# Design review: a nanobody against FAD assembly factor SdhE

The nanobody covers a mostly helical face of SdhE, an FAD assembly factor from Hyphomicrobiales, together with a stretch of loop near its N terminus. The surface mixes aliphatic and aromatic side chains with charged ones of both signs.

Target sequence: MPESILSASSLDTRRRRIAYRAWHRGIREMDLILGQYVDTHIISLGDGELDALEYIMSFEDRDLLTWFTGEVKTPDDVDTPIFKAILKHRETMDFV

Starting nanobody: QWQLVESGGGLVQAGGSLRLSCTASGFTDKIWLMGWYRQTAGNEREWVAFILLGGGTNYADSVKGRFTISRDNAKNTVYLQMNSLKPEDTAVYYCATATVRNIFEASWGQGTPVTVSS

Predicted structure:
């Protein structure tokens, strides 16, 4: 009943690991940004989009936050469609 | 320690509606996934719908357009609004949850029976 039933819900192990990593950052704002984005979109992302998401999530929270706020210019290899989508999602978020 | 309390099941005529509720208490972490599964006699538990902490939802093909899942995070309560019910929706409906610290294991309710008569 455990893993096979959850997998049948279209939340395979890879997507669940991404959700875990998104909610277990080192900075509370990064938990909220990545966790809420992932929870909203993870079901609809294809393999290539998951690759790009995992790449972005590999960066340190301090770097990610400075890019999302515009304090530092986002590197070209990070400034992908997925990064832009996360940034747009952040603009709608309530940080309570 | 933790508790899942389901309600809202019962007998309804085909074409009718029911609203299931499940309230979670005693969990030490935020509940990431809240969902509904159903089971008929002699069959495996079938996934129906889930809603994630961030609001993402998904539905089994057999219920899309008829069922709506929602949650109230302040009350740790998930709802399943079931419209246009069919006899094949007859089952025991189970609430399931997974926390942010344990997203690989589900906690299950005891189930609430739903019977849809033709």

All structures and outcomes here are computed predictions, and none has been measured. Residues are numbered sequentially along each chain, not by an antibody scheme.

In the starting model, Trp32 of the binder's CDR1 lies against target Leu11 and Ala19 and hydrogen-bonds to target Asp39. CDR2 runs past target Asp39, Thr40 and Ile43, while CDR3 covers the target from Arg16 to His24. Each mutant is made from, and compared with, the best design so far, called the template.

## 1. W32Y+I103L

The W32Y+I103L mutant should bind less tightly than the template. It has no reliable pose, so only the old contacts offer clues. Tyrosine may fail to reproduce the way binder Trp32 bridges target Leu11, Ala19 and Asp39. Leucine, branched differently from binder Ile103, may fit less well against target Arg16, Ala19 and Tyr20. Either mutation could be responsible.

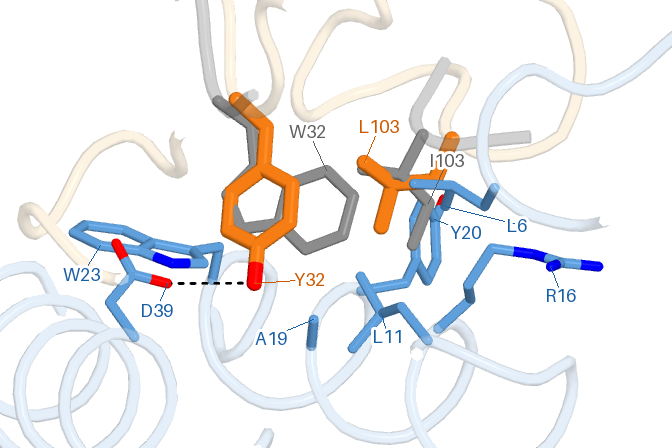
W32Y+I103L near target Leu11, Ala19, Tyr20 and Asp39, with old side chains gray, new ones orange and target residues blue. Dashes in these pictures mark polar contacts in a single prediction; the text follows the consensus of the predictions, so the two can differ.

## 2. G56A

Per the model, G56A probably impairs recognition severely. Binder Gly56 makes a backbone-to-backbone hydrogen bond with target Asp39, and adding only a methyl group leaves the complex without a convincing arrangement. Such a close approach may leave no room for a side chain, or may need backbone angles that favor glycine.

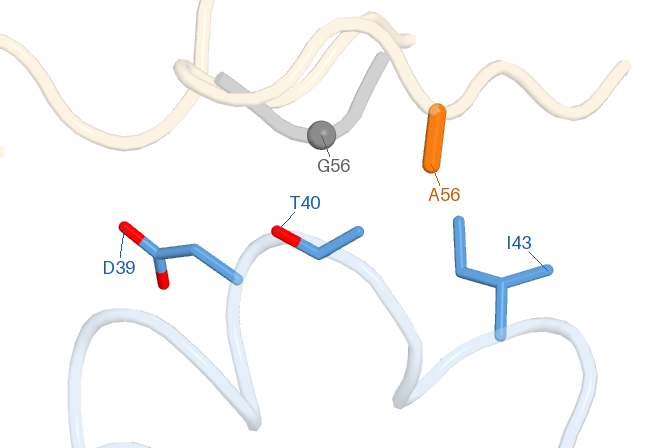
G56A beside target Asp39, Thr40 and Ile43.

## 3. L33V+R101V

With L33V+R101V, predicted affinity decreases. In the template, binder Leu33 only grazes target Leu11, while binder Arg101 rests on target His24 and hydrogen-bonds to it. A valine side chain cannot make that bond, but the mutant's placement is uncertain, and shortening residue 33 could matter as much.

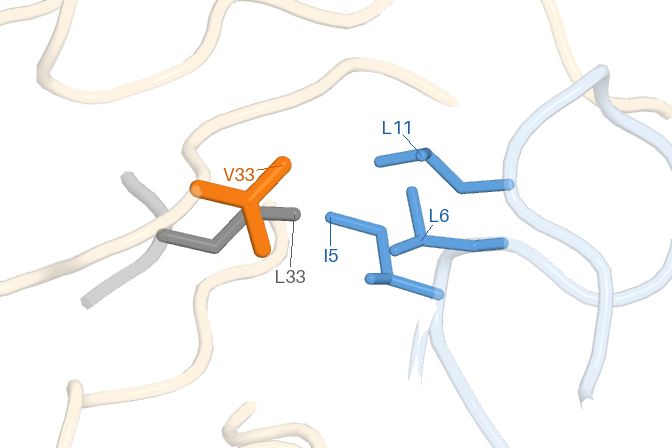
L33V near target Ile5, Leu6 and Leu11.

## 4. G54N+I103L

G54N+I103L is expected to bind more weakly than the template. The backbone of binder Gly54 hydrogen-bonds to target Asp39 and Thr40, and asparagine may distort that turn. Leucine at binder position 103 may also disturb packing on the target helix. The new contacts cannot be read reliably, and the two effects remain entangled.

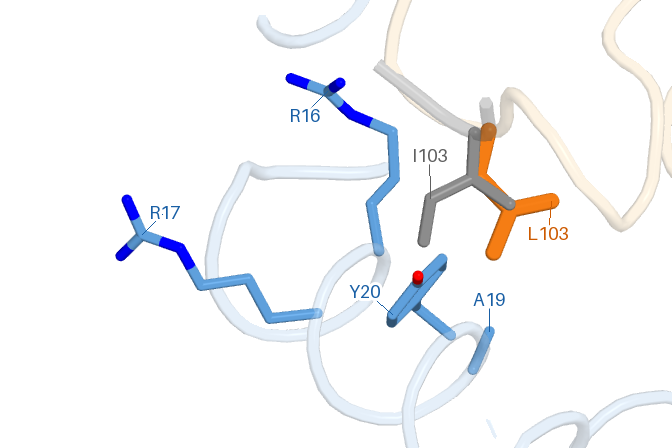
I103L among target Arg16, Arg17, Ala19 and Tyr20.

## 5. G56E+R101F

The model suggests that G56E+R101F impairs recognition. No dependable pose emerges. Glutamate would put a negative charge where binder Gly56 meets the acidic target Asp39, and phenylalanine cannot replace the hydrogen bond from binder Arg101 to target His24. The contacts do not explain why the loss is milder than with G56A.

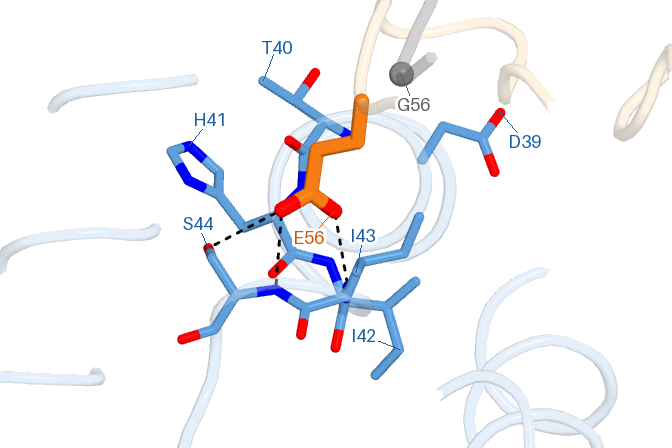
G56E beside the target stretch from Asp39 to Ser44.

## 6. L52N+G56D

For L52N+G56D, computed affinity falls sharply. Both original binder residues meet target Asp39, Leu52 through packing and Gly56 through its backbone. The mutant cannot be placed with confidence, but it plausibly suffers from losing nonpolar surface and from bringing one carboxylate close to another.

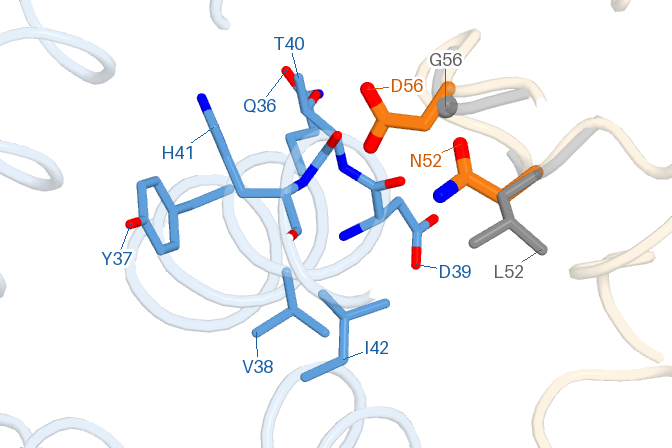
L52N+G56D laid onto the template's pose, beside target Gln36 to Ile42.

## 7. G54V+N58T

The G54V+N58T mutant is predicted to hold the target less tightly. Its binding geometry is unresolved. Beta-branched valine may resist the conformation that lets binder Gly54 bond to target Asp39 and Thr40, while threonine may alter the contact of binder Asn58 with target Ile43.

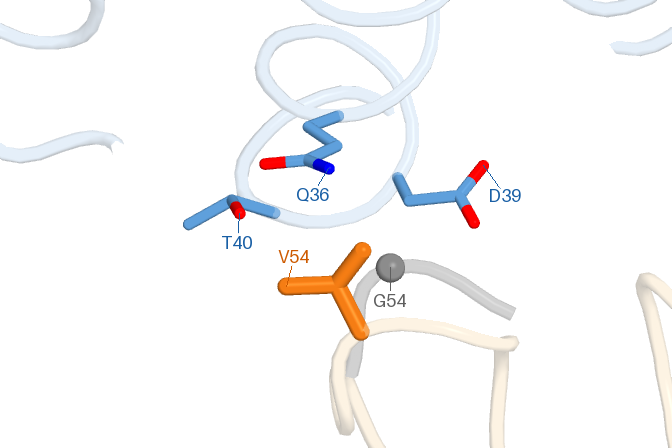
G54V near target Gln36, Asp39 and Thr40.

## 8. W32S

According to the model, W32S probably does great harm to recognition. Serine is much too small to span target Leu11, Ala19 and Asp39 as the indole of binder Trp32 does, and no trustworthy pose remains. Because the mutation stands alone, it marks this tryptophan as a likely anchor.

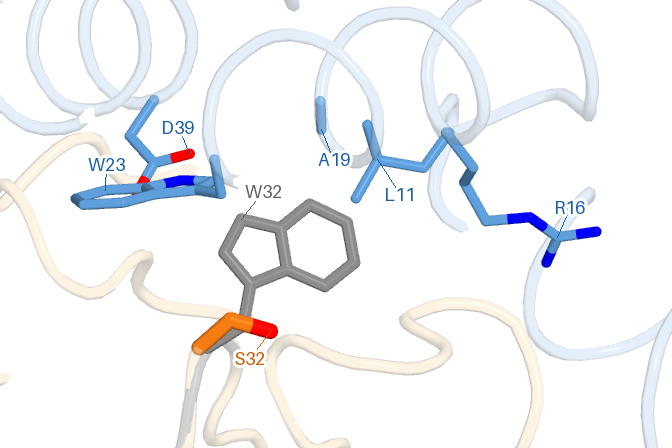
W32S laid onto the template's pose, with target Leu11, Arg16, Ala19, Trp23 and Asp39.

## 9. F50N+R101L

F50N+R101L lowers predicted affinity. Binder Phe50 covers target Ser9, Leu11 and Ile43, a largely nonpolar patch that a small amide would probably cover poorly. Leucine also gives up the hydrogen-bonding group that binder Arg101 offers target His24. The mutant's own contacts are uncertain, and the starting design remains the template.

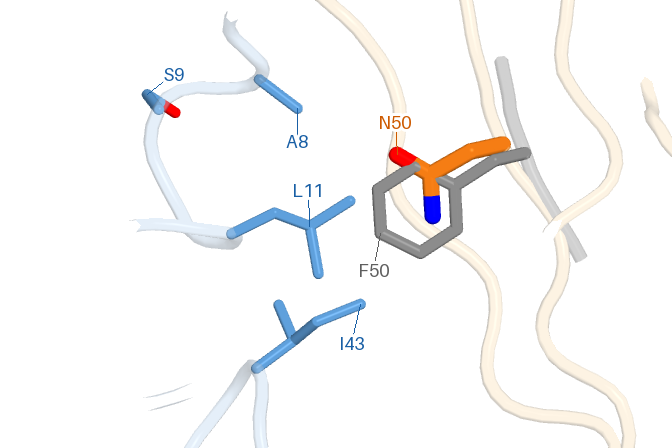
F50N near target Ala8, Ser9, Leu11 and Ile43.

## 10. N58D+V100I

N58D+V100I is expected to bind far more tightly than the template. Binder Asp58 keeps the contact that asparagine has with target Ile43 and adds a hydrogen bond to target Ser10, for which a carboxylate is a good acceptor. Binder Ile100, one carbon larger than valine, stays on target Trp23 and also reaches His24. Elsewhere, binder Trp32 gains contact with target Arg16.

Each mutation seems to extend an existing fit with little change of shape, though their contributions cannot be separated. Both enter the template.

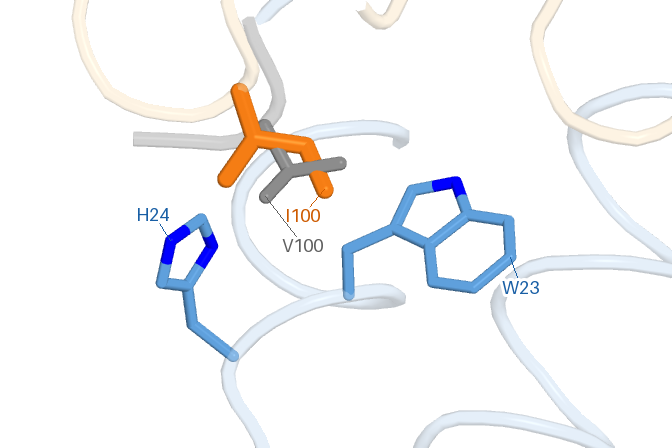
V100I beside target Trp23 and His24.

## 11. K30P+L33E

Per the model, K30P+L33E probably enhances recognition. Where leucine only brushes target Leu11, binder Glu33 forms a salt bridge with target Arg16. Binder position 30 has no lasting target contact as lysine or as proline. Around the target's N terminus, binder Trp47 gains Ala8, binder Ala106 shifts from Leu6 to Ile5, and binder Arg45 leaves Ile5.

The charge pair is the most visible explanation, but proline could also help by stiffening CDR1. Both mutations are carried forward.

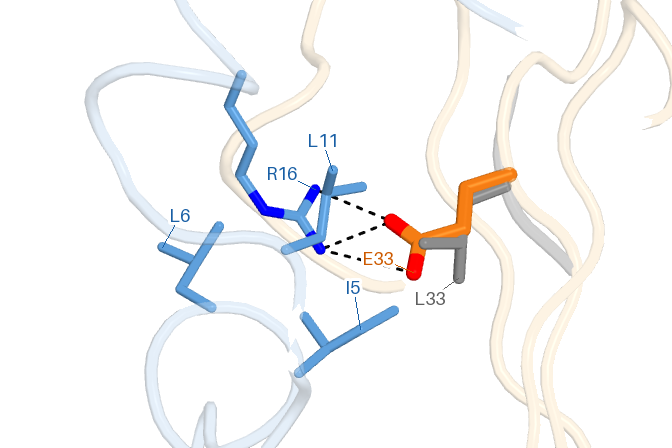
L33E with target Ile5, Leu6, Leu11 and Arg16.

## 12. E33Q+G56H

With E33Q+G56H, modelled affinity drops steeply. Neutral glutamine cannot keep the salt bridge from binder Glu33 to target Arg16, and histidine puts a ring where binder Gly56 approaches target Asp39. The pose is indeterminate. Since even alanine is poorly tolerated at position 56, this result does not reveal what the salt bridge is worth.

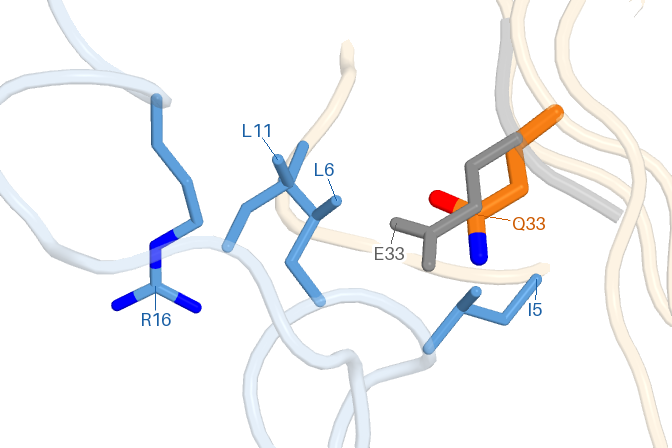
E33Q with target Ile5, Leu6, Leu11 and Arg16.

## 13. L52I+E105T

The L52I+E105T mutant is predicted to bind less tightly. Binder Leu52 touches target Leu11 and Asp39, whereas isoleucine meets target Ile43 instead. Binder position 105 makes no persistent contact in either form.

Binder Gly54 loses its hydrogen bond to target Asp39, and binder Leu53 and Trp32 part from target Trp23 and Arg16, respectively. New contacts of binder Phe50 with target Ser10 and binder Phe104 with target Thr13 apparently do not compensate. Branching nearer the backbone may displace CDR2, although E105T could contribute.

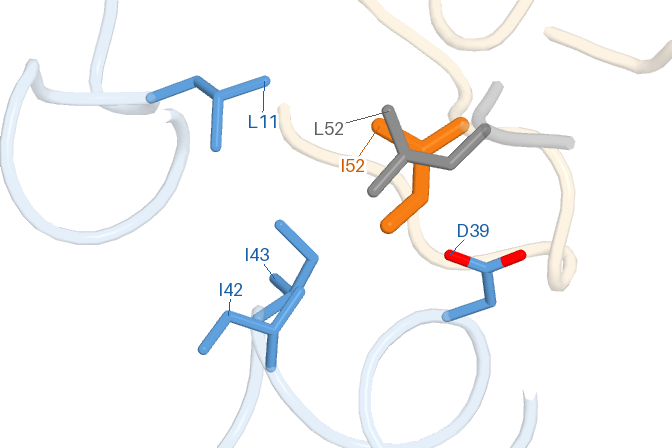
L52I among target Leu11, Asp39, Ile42 and Ile43.

## 14. G54H+G56Y

The model indicates that G54H+G56Y badly impairs recognition. Aromatic rings replace both binder glycines whose backbones bond to the target around Asp39 and Thr40. No credible complex results, probably because the enlarged turn can no longer lie against the helix.

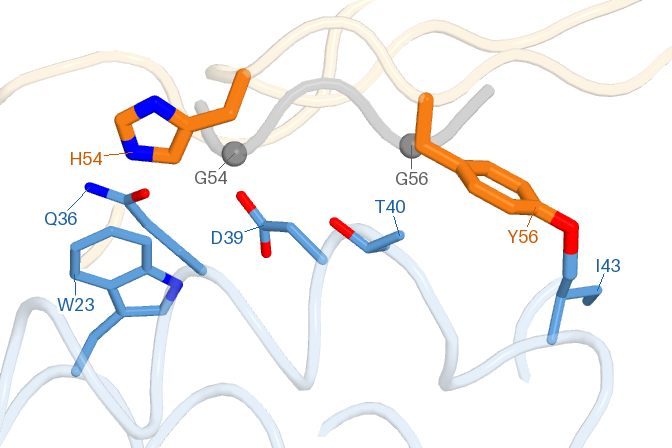
G54H+G56Y near target Trp23, Gln36, Asp39, Thr40 and Ile43.

## 15. G54H+G56K

For G54H+G56K, predicted affinity is far below the template's. Lysine might seem a natural partner for target Asp39, yet the mutant finds no well-defined pose. With histidine also present, charge complementarity appears unable to replace the close backbone bonding of binder Gly54 and Gly56.

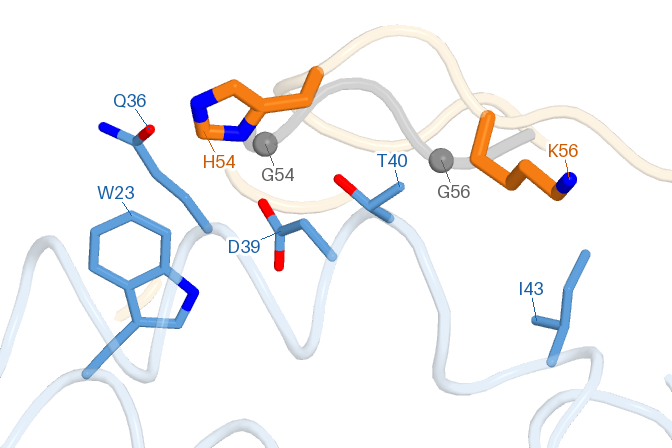
G54H+G56K near target Trp23, Gln36, Asp39, Thr40 and Ile43.

## 16. R101T

R101T is expected to bind about as well as the template. In this template, binder Arg101 only skims target Tyr20 and His24, and threonine does the same, while binder Phe104 picks up target Thr13. The arginine therefore looks dispensable here. That hints that the partner mutations drive the earlier losses involving position 101, though those arise on a template where arginine still bonds to target His24. R101T is not adopted.

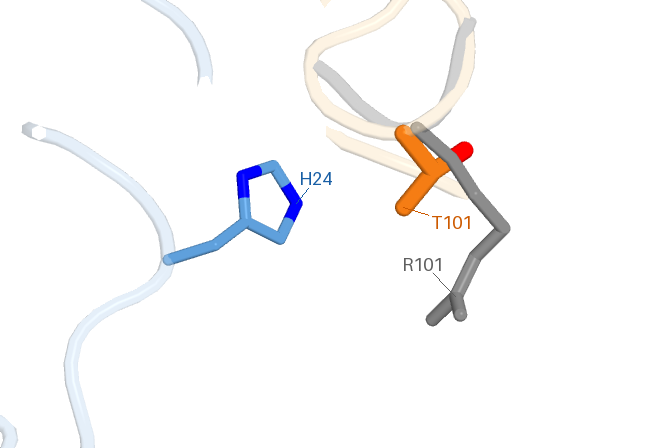
R101T beside target His24.

## 17. G55Q+D58G

Per the model, G55Q+D58G probably weakens recognition. Glycine at binder position 58 loses the aspartate's hydrogen bond to target Ser10 and most of its contact with target Ile43. Binder position 55 has no stable contact before or after, and binder Glu33 and Ala106 gain target Leu6. Removing Asp58 is the likelier cause, but glutamine could also strain the CDR2 turn.

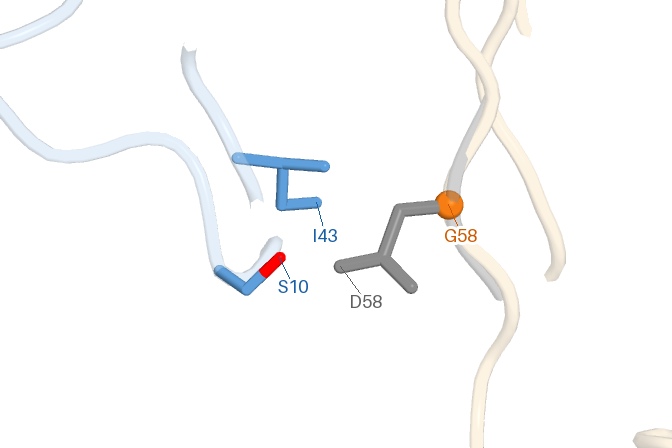
D58G near target Ser10 and Ile43.

## 18. G54S+I100P

G54S+I100P greatly decreases computed affinity. Serine may disturb the backbone bonds from binder Gly54 to target Asp39 and Thr40. Proline restricts the backbone and could bend CDR3 where binder Ile100 rests on target Trp23. The mutant cannot be positioned reliably, and either change may dominate.

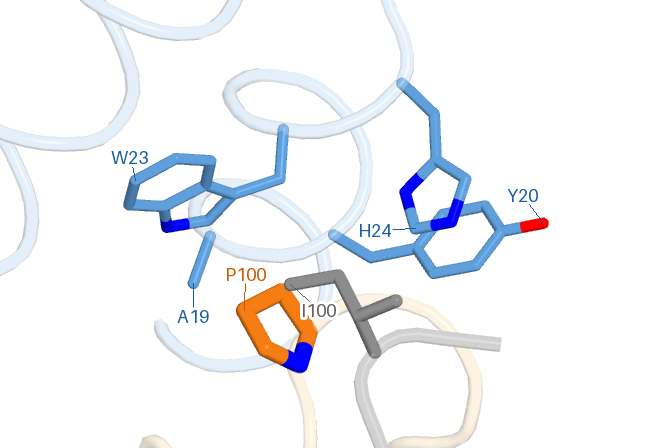
I100P near target Ala19, Tyr20, Trp23 and His24.

## 19. A106K

The A106K mutant is predicted to bind more tightly than the template. Binder Ala106 touches target Ile5, whereas lysine sits near target Arg16, a pairing of like charges that would normally be unfavorable. Binder Glu46 gains contact with target Ser7, which may reflect a small shift along the framework, but the contacts do not really explain the improvement. The mutation is kept.

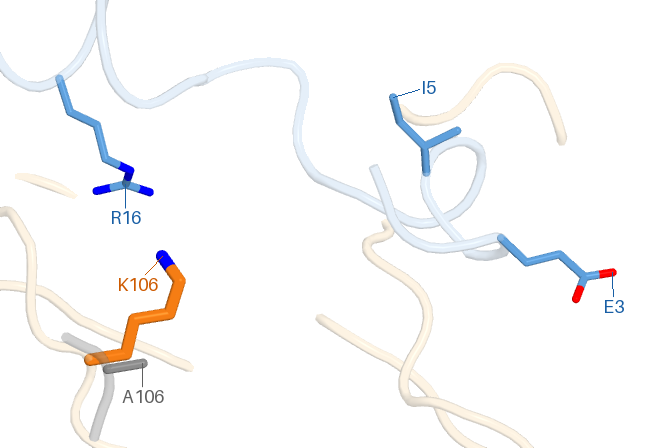
A106K with target Glu3, Ile5 and Arg16.

## The resulting design

The best design carries K30P+L33E+N58D+V100I+A106K. It is predicted to bind far better than the starting nanobody, and its interface is modelled with confidence.

Final sequence: QWQLVESGGGLVQAGGSLRLSCTASGFTDPIWEMGWYRQTAGNEREWVAFILLGGGTDYADSVKGRFTISRDNAKNTVYLQMNSLKPEDTAVYYCATATIRNIFEKSWGQGTPVTVSS

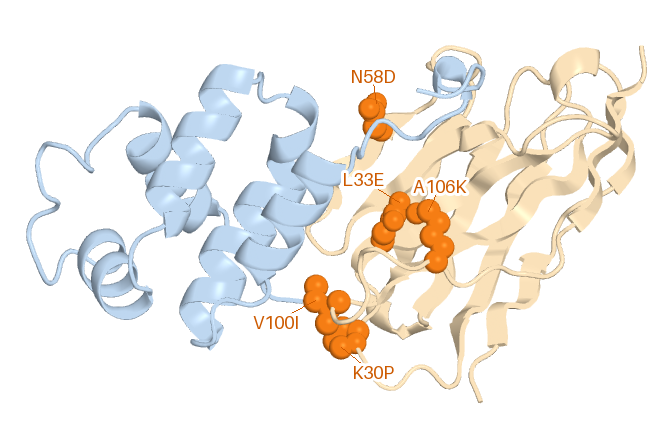
The final complex, with the target pale blue, the binder pale orange and side chains that differ from the start as orange spheres.

## What SdhE wants from a binder

The predictions favor tryptophan at binder position 32, where it finally lies against target Arg16, Ala19 and Trp23 and bonds to Asp39, and glycine at binder position 56. Single mutations support both. They also support lysine at 106, for unclear reasons, and suggest that 101 accepts threonine as readily as arginine.

The other preferences rest on paired mutations and are less certain. Acidic side chains are favored at binder positions 33 and 58, facing target Arg16 and Ser10. Nonpolar bulk appears to suit binder Phe50 and Leu52 around target Leu11, binder Ile100 on target Trp23, and binder Ile103 on target Ala19 and Tyr20. Glycine at binder position 54 seems to keep the backbone within reach of target Asp39.

The predictions argue against shrinking Trp32, against assuming that leucine and isoleucine are interchangeable, and above all against side chains at binder positions 54 and 56. Every mutant that adds one there, whether small, aromatic or charged, is predicted to bind worse.